# Fitting a nanobody to the helical face of HigB

The surface this nanobody covers is mostly helix, with small hydrophobic side chains, a methionine and a tyrosine set among lysines, glutamines and acidic residues. It belongs to the mRNA interferase HigB from Endozoicomonas.

Target sequence: MHIIAKKKFVEATQKHPRYADAIMETYQVLSKGSFTDTHVLQRIFKSLERFRYDKDAYIIDISGNHMRLIGIFYFKSQKVFIKHIVDHKEYDQIIKRCRKGGKL

Starting nanobody: EVQLVESGGGLVQPGGSLRLSCAASDYTSSIVLMGWYRQAPGKGREFVAAIFDDGSTYYADSVKGRFTISRDNSKNTVYLQMNSLRAEDTAVYYCAAYVWSPPKGFYWGQGTQVTVSS

Folding the sequences together gives this model.
Amino acid sequence: MHIIAKKKFVEATQKHPRYADAIMETYQVLSKGSFTDTHVLQRIFKSLERFRYDKDAYIIDISGNHMRLIGIFYFKSQKVFIKHIVDHKEYDQIIKRCRKGGKL
Amino acid sequence: EVQLVESGGGLVQPGGSLRLSCAASDYTSSIVLMGWYRQAPGKGREFVAAIFDDGSTYYADSVKGRFTISRDNSKNTVYLQMNSLRAEDTAVYYCAAYVWSPPKGFYWGQGTQVTVSS
Repeated sequence: MHIIAKKKFVEATQKHPRYADAIMETYQVLSKGSFTDTHVLQRIFKSLERFRYDKDAYIIDISGNHMRLIGIFYFKSQKVFIKHIVDHKEYDQIIKRCRKGGKL
Repeated sequence: EVQLVESGGGLVQPGGSLRLSCAASDYTSSIVLMGWYRQAPGKGREFVAAIFDDGSTYYADSVKGRFTISRDNSKNTVYLQMNSLRAEDTAVYYCAAYVWSPPKGFYWGQGTQVTVSS
């Protein structure tokens, strides 16, 4: 898939160096793969979940459940917009913001 | 396994320029990302710049507009052009690469000293 924006992966590897290998592995699998729908994507990323507060947003666990990627997936165009790559603390803050109608 | 060989460090006056080079030893490796980190005495290692295999570049705010990263994919070599150097740029500069070909992962150089002093 075409990844927008790659900088999110670079930033996540800096902030979370102990998960840097897993973060970049997730980047490469997404970048080189073609995923026609959520079923195909879930065969590769078993942890795939729908993000409750945005119909096109999905969550992928990285390095077990230590890190979470939130992205907006456009399967027909094979594009993914990376919104966040975060730990549990940051994820909880994003959830709180989205519950209040805030921005993803 | 990939080995990274850095060169181009040294002593320079404030306002001066240096060019760092980092060559990967294995030309058959699938190198997805190359970049530079730096560590000043008593500080943690900080990101400086990175370049992907498609030429996309990213910079730390502290170096944006002064440093330029570039890559020669035919040689698996990355360059860091450092202009308008300041005393706070004094650090050991480490080359890093993420390699997709086995063994996958991040690889690091041994570092090259950059000293900006009058």

Residues are numbered sequentially along each chain, without an antibody numbering scheme. Every structure and every effect on binding here is computed by a predictive model rather than measured. Each trial makes one or two replacements in the parent, the best design up to that point.

## The helix around HigB's Met24

Problem 1: Does Y98Q compromise binding?

Solution: Yes, predicted binding is severely compromised. The parent's Tyr98, in CDR3, rests against HigB's Met24, while the glutamine variant cannot be placed reliably on the target. Methionine pairs well with aromatic rings, and a flexible amide is probably a poor substitute.

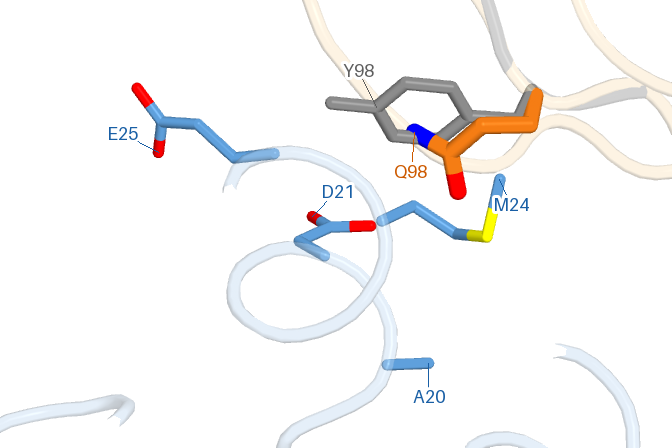
Y98Q overlaid on the parent's pose near HigB's Asp21 and Met24, with the old side chain gray, the new one orange and target residues blue. Each close-up shows one of several predicted models, with close polar atoms joined by dashes; the description keeps to bonds found in a majority of the models.

Problem 2: Should we worry about L33I?

Solution: Yes, binding is predicted to worsen sharply. Leu33, in CDR1, also touches HigB's Met24, and with isoleucine the model finds no convincing complex. The two are equally large and similarly greasy, so branching nearer the backbone may spoil a close fit.

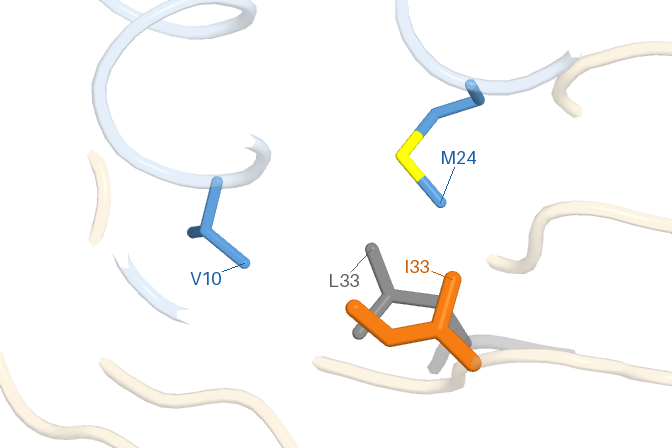
L33I beside HigB's Val10 and Met24.

Problem 3: Is binding impaired by S29F with V32F?

Solution: Yes, badly, according to the model. In the parent's CDR1, Ser29 has no lasting target contact and Val32 sits against HigB's Tyr27 and Gln28. The variant's placement is uncertain. A ring may crowd the valine's site, though either replacement could be responsible.

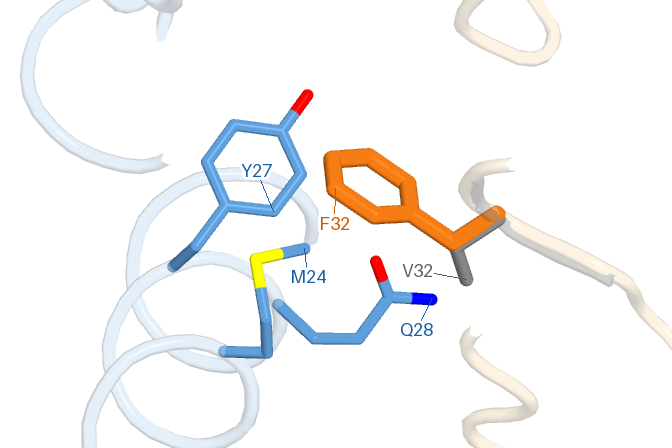
V32F overlaid on the parent's pose near HigB's Tyr27 and Gln28.

Problem 4: Is the W100S variant a stronger or weaker binder than the parent?

Solution: Much weaker, the prediction says. CDR3's Trp100 lies across HigB's Glu25 and Gln28, and the serine variant has no dependable binding mode. Serine is presumably too short to reach those side chains.

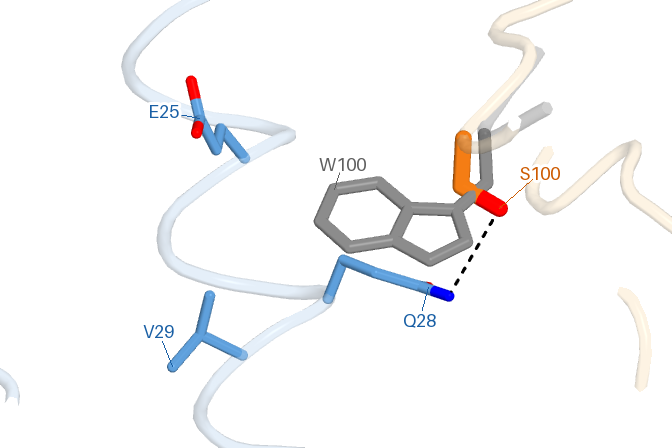
W100S beside HigB's Glu25, Gln28 and Val29.

Problem 5: Does the Y98L variant retain less affinity than the parent?

Solution: Yes, it is expected to retain far less. Leucine takes the place of the ring against HigB's Met24, and no trustworthy complex emerges. Together with glutamine, this suggests that the site favors a broad, flat side chain and that hydrophobicity alone is insufficient.

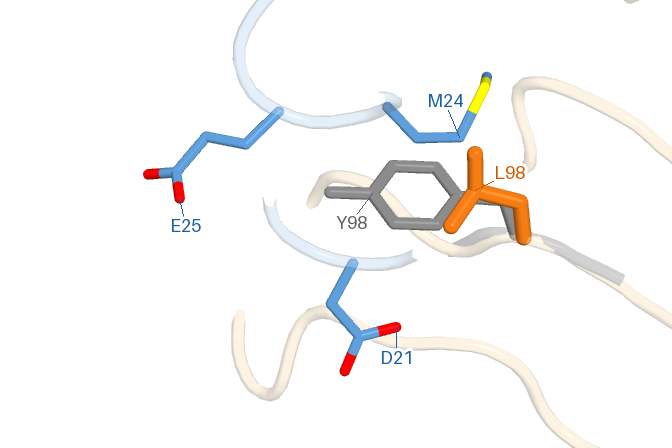
Y98L overlaid on the parent's pose near HigB's Asp21, Met24 and Glu25.

Problem 6: Do V32F and Y98T compromise binding?

Solution: Yes, heavily, in the model. The pair enlarges the residue facing HigB's Tyr27 and Gln28 and shrinks the one facing its Met24, leaving the orientation unresolved. Losing the ring at 98 could suffice, so phenylalanine's share is unknown.

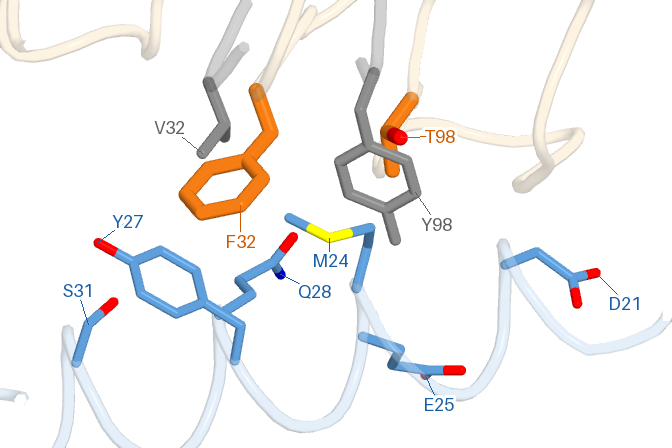
V32F and Y98T near HigB's Met24, Tyr27 and Gln28.

Problem 7: Is W100F cause for concern?

Solution: Yes, binding is predicted to worsen, though less drastically than with serine. The variant again lacks a reliable placement. Phenylalanine is aromatic but may not extend as far as tryptophan along HigB's Glu25 and Gln28.

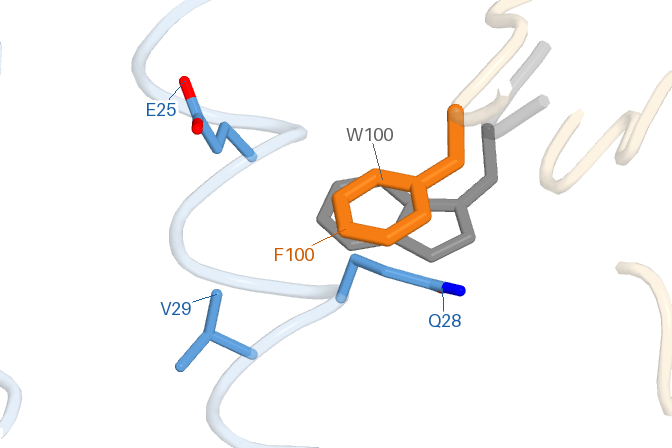
W100F beside HigB's Glu25, Gln28 and Val29.

## HigB's lysine pair and the Ala20 patch

Problem 8: Is binding impaired by Y58V?

Solution: Not at all; predicted binding is enhanced, and this variant becomes the parent. Tyr58, in CDR2, touches HigB's Lys6 and Lys7, whereas valine touches only Lys7. Elsewhere, the nanobody's Tyr37 gains a hydrogen bond to HigB's Thr13, its Asp53 a salt bridge to HigB's Lys32, and its Tyr59 a backbone hydrogen bond to HigB's Lys7. The smaller side chain may let the whole face settle more closely.

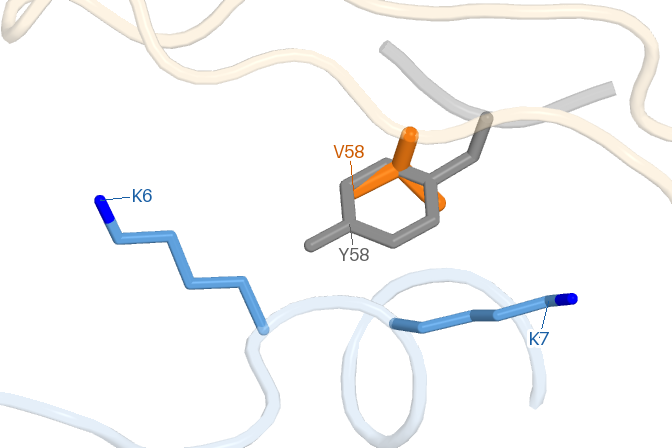
Y58V beside HigB's Lys6 and Lys7.

Problem 9: Do D54S and F106Y make a stronger or weaker binder than the parent?

Solution: A far weaker one, as modelled. CDR2's Asp54 forms a salt bridge with HigB's Lys6. CDR3's Phe106 covers HigB's Thr13, Ala20 and Met24, with a backbone hydrogen bond to its Asp21. The variant cannot be positioned with confidence. Losing the charge pair or pushing a hydroxyl into a largely nonpolar patch could each explain it.

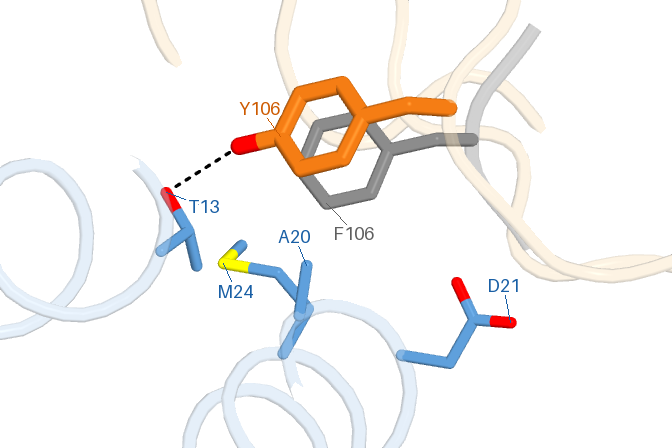
F106Y near HigB's Thr13, Ala20, Asp21 and Met24.

Problem 10: Does the variant with Y98W and F106W retain less affinity than the parent?

Solution: No, it is predicted to hold more, and both replacements carry forward. Trp98 keeps tyrosine's contact with HigB's Met24, reaches its Glu25 and hydrogen bonds to its Asp21, as an indole NH is well suited to do. Trp106 covers the same patch as phenylalanine, without the backbone bond. The nanobody's Lys104 now meets HigB's Glu25, while its Tyr37 loses the bond to HigB's Thr13. Broader rings plausibly cover this helix better, but neither is tested alone.

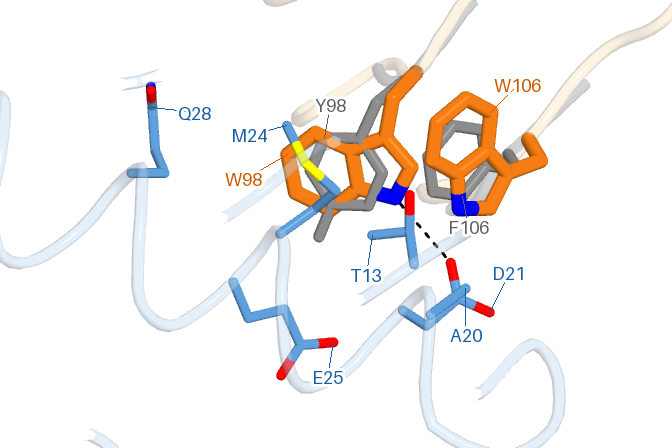
Y98W and F106W around HigB's Thr13, Ala20, Asp21, Met24 and Glu25.

## CDR2 and its neighbors, from HigB's Lys6 to Gln28

Problem 11: Do V32M and F52V compromise binding?

Solution: Yes, the predicted loss is large. CDR2's Phe52 spans HigB's Lys6, Val10 and Tyr27, and the nanobody's Val32 meets that same tyrosine. No clear binding mode survives. Valine may leave a gap at 52, and methionine may be too long at 32.

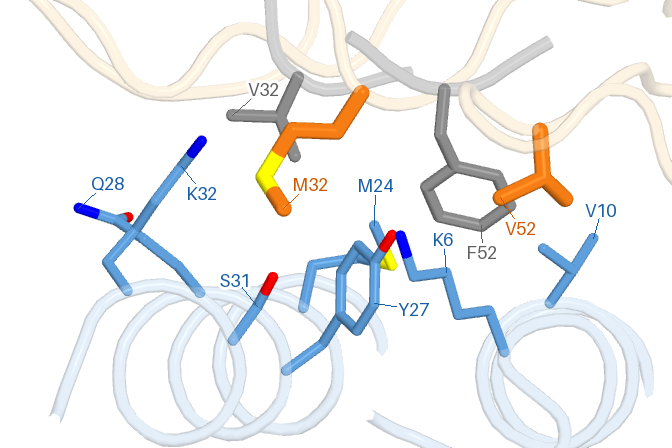
F52V and V32M near HigB's Lys6, Val10, Tyr27 and Gln28.

Problem 12: Should V58D with W98A worry us?

Solution: Yes, binding is expected to fall steeply, and the complex is poorly defined. In this parent, Val58 touches HigB's Lys6 and Lys7, so an acid might seem a natural partner. Alanine, however, removes the ring that meets HigB's Asp21, Met24 and Glu25, which could mask whatever aspartate does.

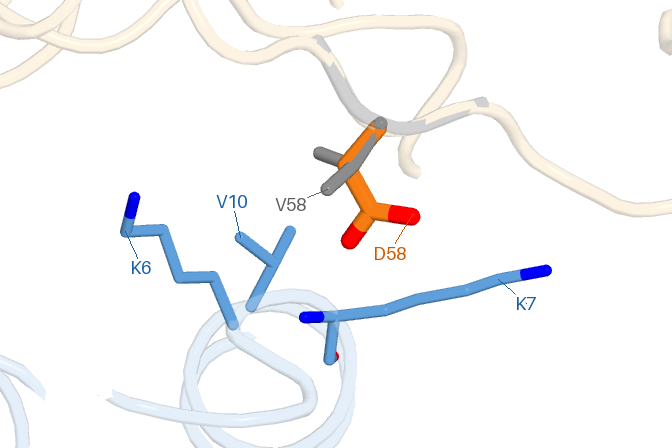
V58D overlaid on the parent's pose near HigB's Lys6, Lys7 and Val10.

Problem 13: Is binding impaired by D54Q with Y59H?

Solution: Yes, the model finds it impaired. Gln54 gives up aspartate's salt bridge with HigB's Lys6 and only grazes its Lys32. His59 merely brushes HigB's Lys7, where tyrosine made a backbone hydrogen bond. CDR2 seems to loosen its hold on both lysines, though the two effects cannot be separated.

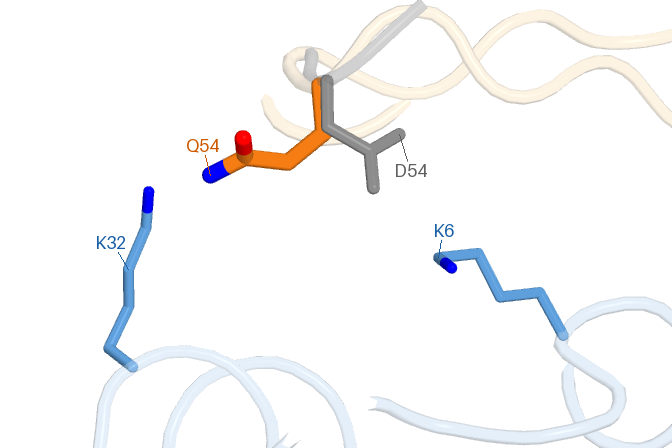
D54Q with HigB's Lys6 and Lys32.

Problem 14: Do Y59K and W100R give a stronger or weaker binder than the parent?

Solution: Neither; the prediction is about on par, and the parent stays. Lys59 keeps the hydrogen bond to HigB's Lys7, which uses the backbone and need not depend on a ring. Arg100 keeps tryptophan's contact with HigB's Gln28 but not its Glu25, and the nanobody's Val32 slips off that glutamine. Arginine's length and flat tip may supply reach that serine and phenylalanine lack.

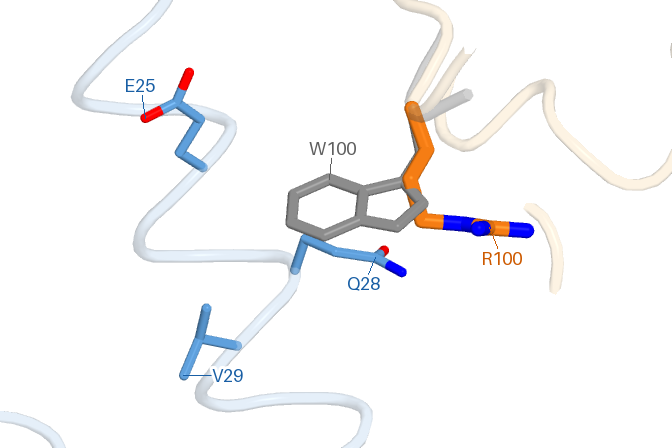
W100R beside HigB's Glu25, Gln28 and Val29.

Problem 15: Does the variant with S56Y and K104R retain less affinity than the parent?

Solution: No, its computed affinity is higher, and it becomes the parent. In CDR2, Tyr56 trades serine's hydrogen bond to HigB's Lys6 for contact with both Lys6 and Lys7, whose long carbon chains suit a ring. Arg104 stays against HigB's Glu25 without lysine's salt bridge.

The nanobody's Leu33 and Val58 gain contact with HigB's Val10, Val58 leaving HigB's Lys6. Framework Phe47 swaps a backbone hydrogen bond to HigB's Gln14 for packing, and the nanobody's Asp53 loses its bridge to HigB's Lys32. Better nonpolar contact may outweigh the lost polar bonds, with the credit belonging to the pair.

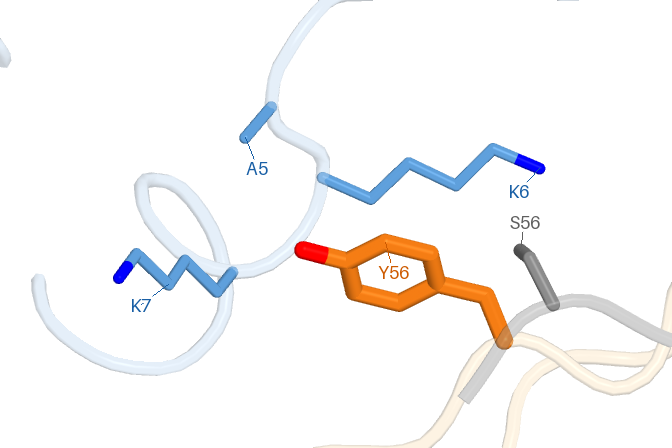
S56Y beside HigB's Ala5, Lys6 and Lys7.

## Around HigB's Tyr27 and Val10

Problem 16: Do V32E and R104S compromise binding?

Solution: Yes, predicted binding suffers greatly. Where valine sat against HigB's Tyr27 and Gln28, Glu32 only skims its Gln28 and Lys32. Ser104 scarcely reaches arginine's partner, HigB's Glu25. The nanobody's Leu33 also leaves HigB's Val10, and its Trp98 loses the bond to HigB's Asp21. A charge at a snug site and a shortened side chain may together unseat the interface.

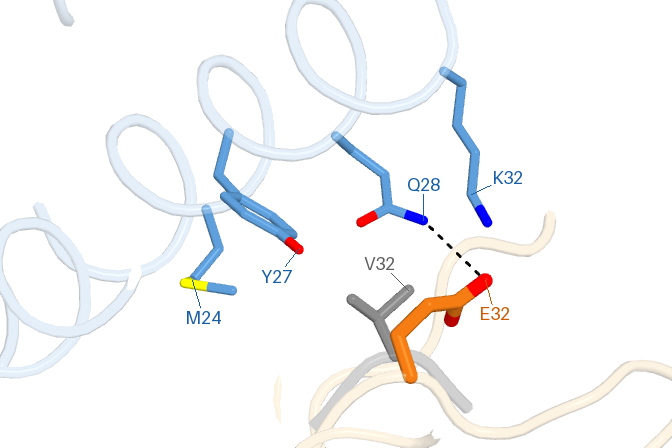
V32E near HigB's Tyr27, Gln28 and Lys32.

Problem 17: Should we be wary of F52Y with D54Y?

Solution: Yes, binding is predicted to be much worse, with no credible arrangement of the complex. Tyr52 adds a hydroxyl where phenylalanine meets HigB's Lys6, Val10 and Tyr27, while Tyr54 removes the charge paired with that lysine. Either could be costly.

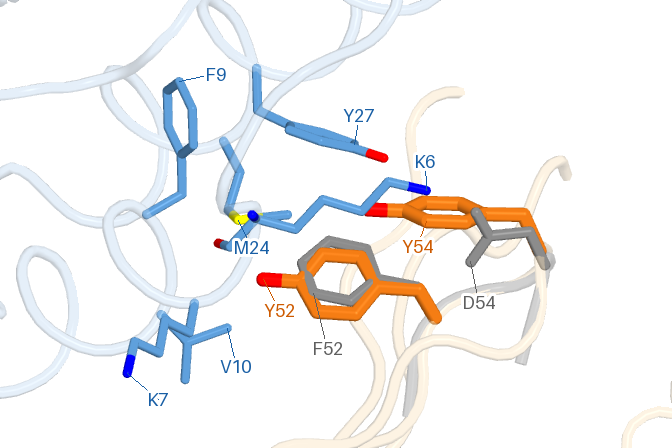
F52Y and D54Y overlaid on the parent's pose near HigB's Lys6, Val10 and Tyr27.

Problem 18: Is binding impaired by V58Y with W98Y?

Solution: Yes, strongly, in the prediction. Val58 now touches HigB's Lys7 and Val10, and Trp98 bonds to its Asp21 while covering its Met24, Glu25 and Gln28. Restoring both original tyrosines leaves the placement in doubt, although the starting design accommodates them. Context probably matters: Tyr58 may now crowd the nanobody's Tyr56, and Tyr98 offers less surface than tryptophan.

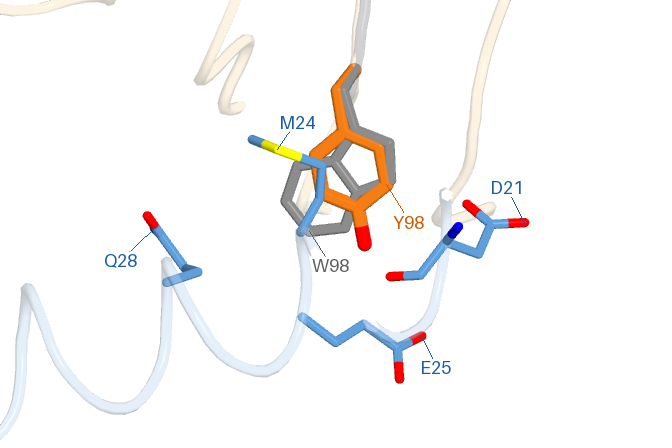
W98Y overlaid on the parent's pose near HigB's Asp21, Met24, Glu25 and Gln28.

Problem 19: Do V32Y and W98H make a stronger or weaker binder than the parent?

Solution: A much weaker one is predicted, without a settled binding mode. Tyrosine brings bulk to valine's site against HigB's Tyr27 and Gln28. Histidine can donate a hydrogen bond but has far less surface than tryptophan to lay over HigB's Met24. Both may contribute.

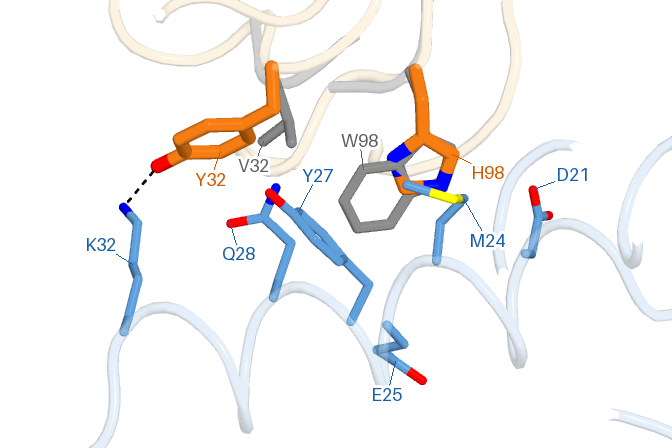
V32Y and W98H near HigB's Asp21, Met24, Tyr27 and Gln28.

## What HigB wants from a binder

The best design is the one from trial 15, carrying S56Y, Y58V, Y98W, K104R and F106W. It is predicted to bind far better than the starting nanobody, and its modelled interface is confident.

Final sequence: EVQLVESGGGLVQPGGSLRLSCAASDYTSSIVLMGWYRQAPGKGREFVAAIFDDGYTVYADSVKGRFTISRDNSKNTVYLQMNSLRAEDTAVYYCAAWVWSPPRGWYWGQGTQVTVSS

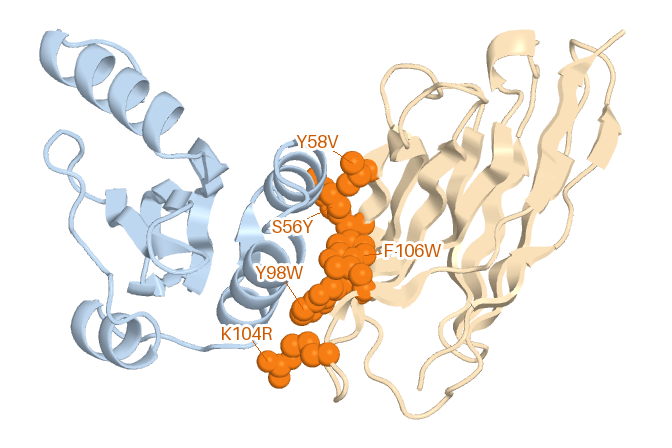
The whole final complex, with HigB pale blue, the nanobody pale orange and the side chains that differ from the start as orange spheres.

The predictions favor surrounding HigB's Met24 with the nanobody's Leu33 and broad rings at 98 and 106. The best pair tried is two tryptophans, with Trp98 also bonding to HigB's Asp21. Along HigB's Glu25 and Gln28 they favor long side chains: tryptophan at 100, with arginine apparently tolerated, and arginine or lysine at 104.

Around HigB's Lys6, Lys7 and Val10, they favor Phe52, an acid at 54, a ring at 56 and a compact valine at 58, with framework Phe47 extending the contact to HigB's Gln14. The nanobody's Val32 suits HigB's Tyr27 and Gln28. Of these choices, only valine at 58 is tested by a single replacement.

The clearest things to avoid are isoleucine at 33, glutamine or leucine at 98, and serine or phenylalanine at 100. Enlarging Val32, replacing Phe52 or removing Asp54's charge also accompanies weaker predicted binding every time, though always alongside a second replacement.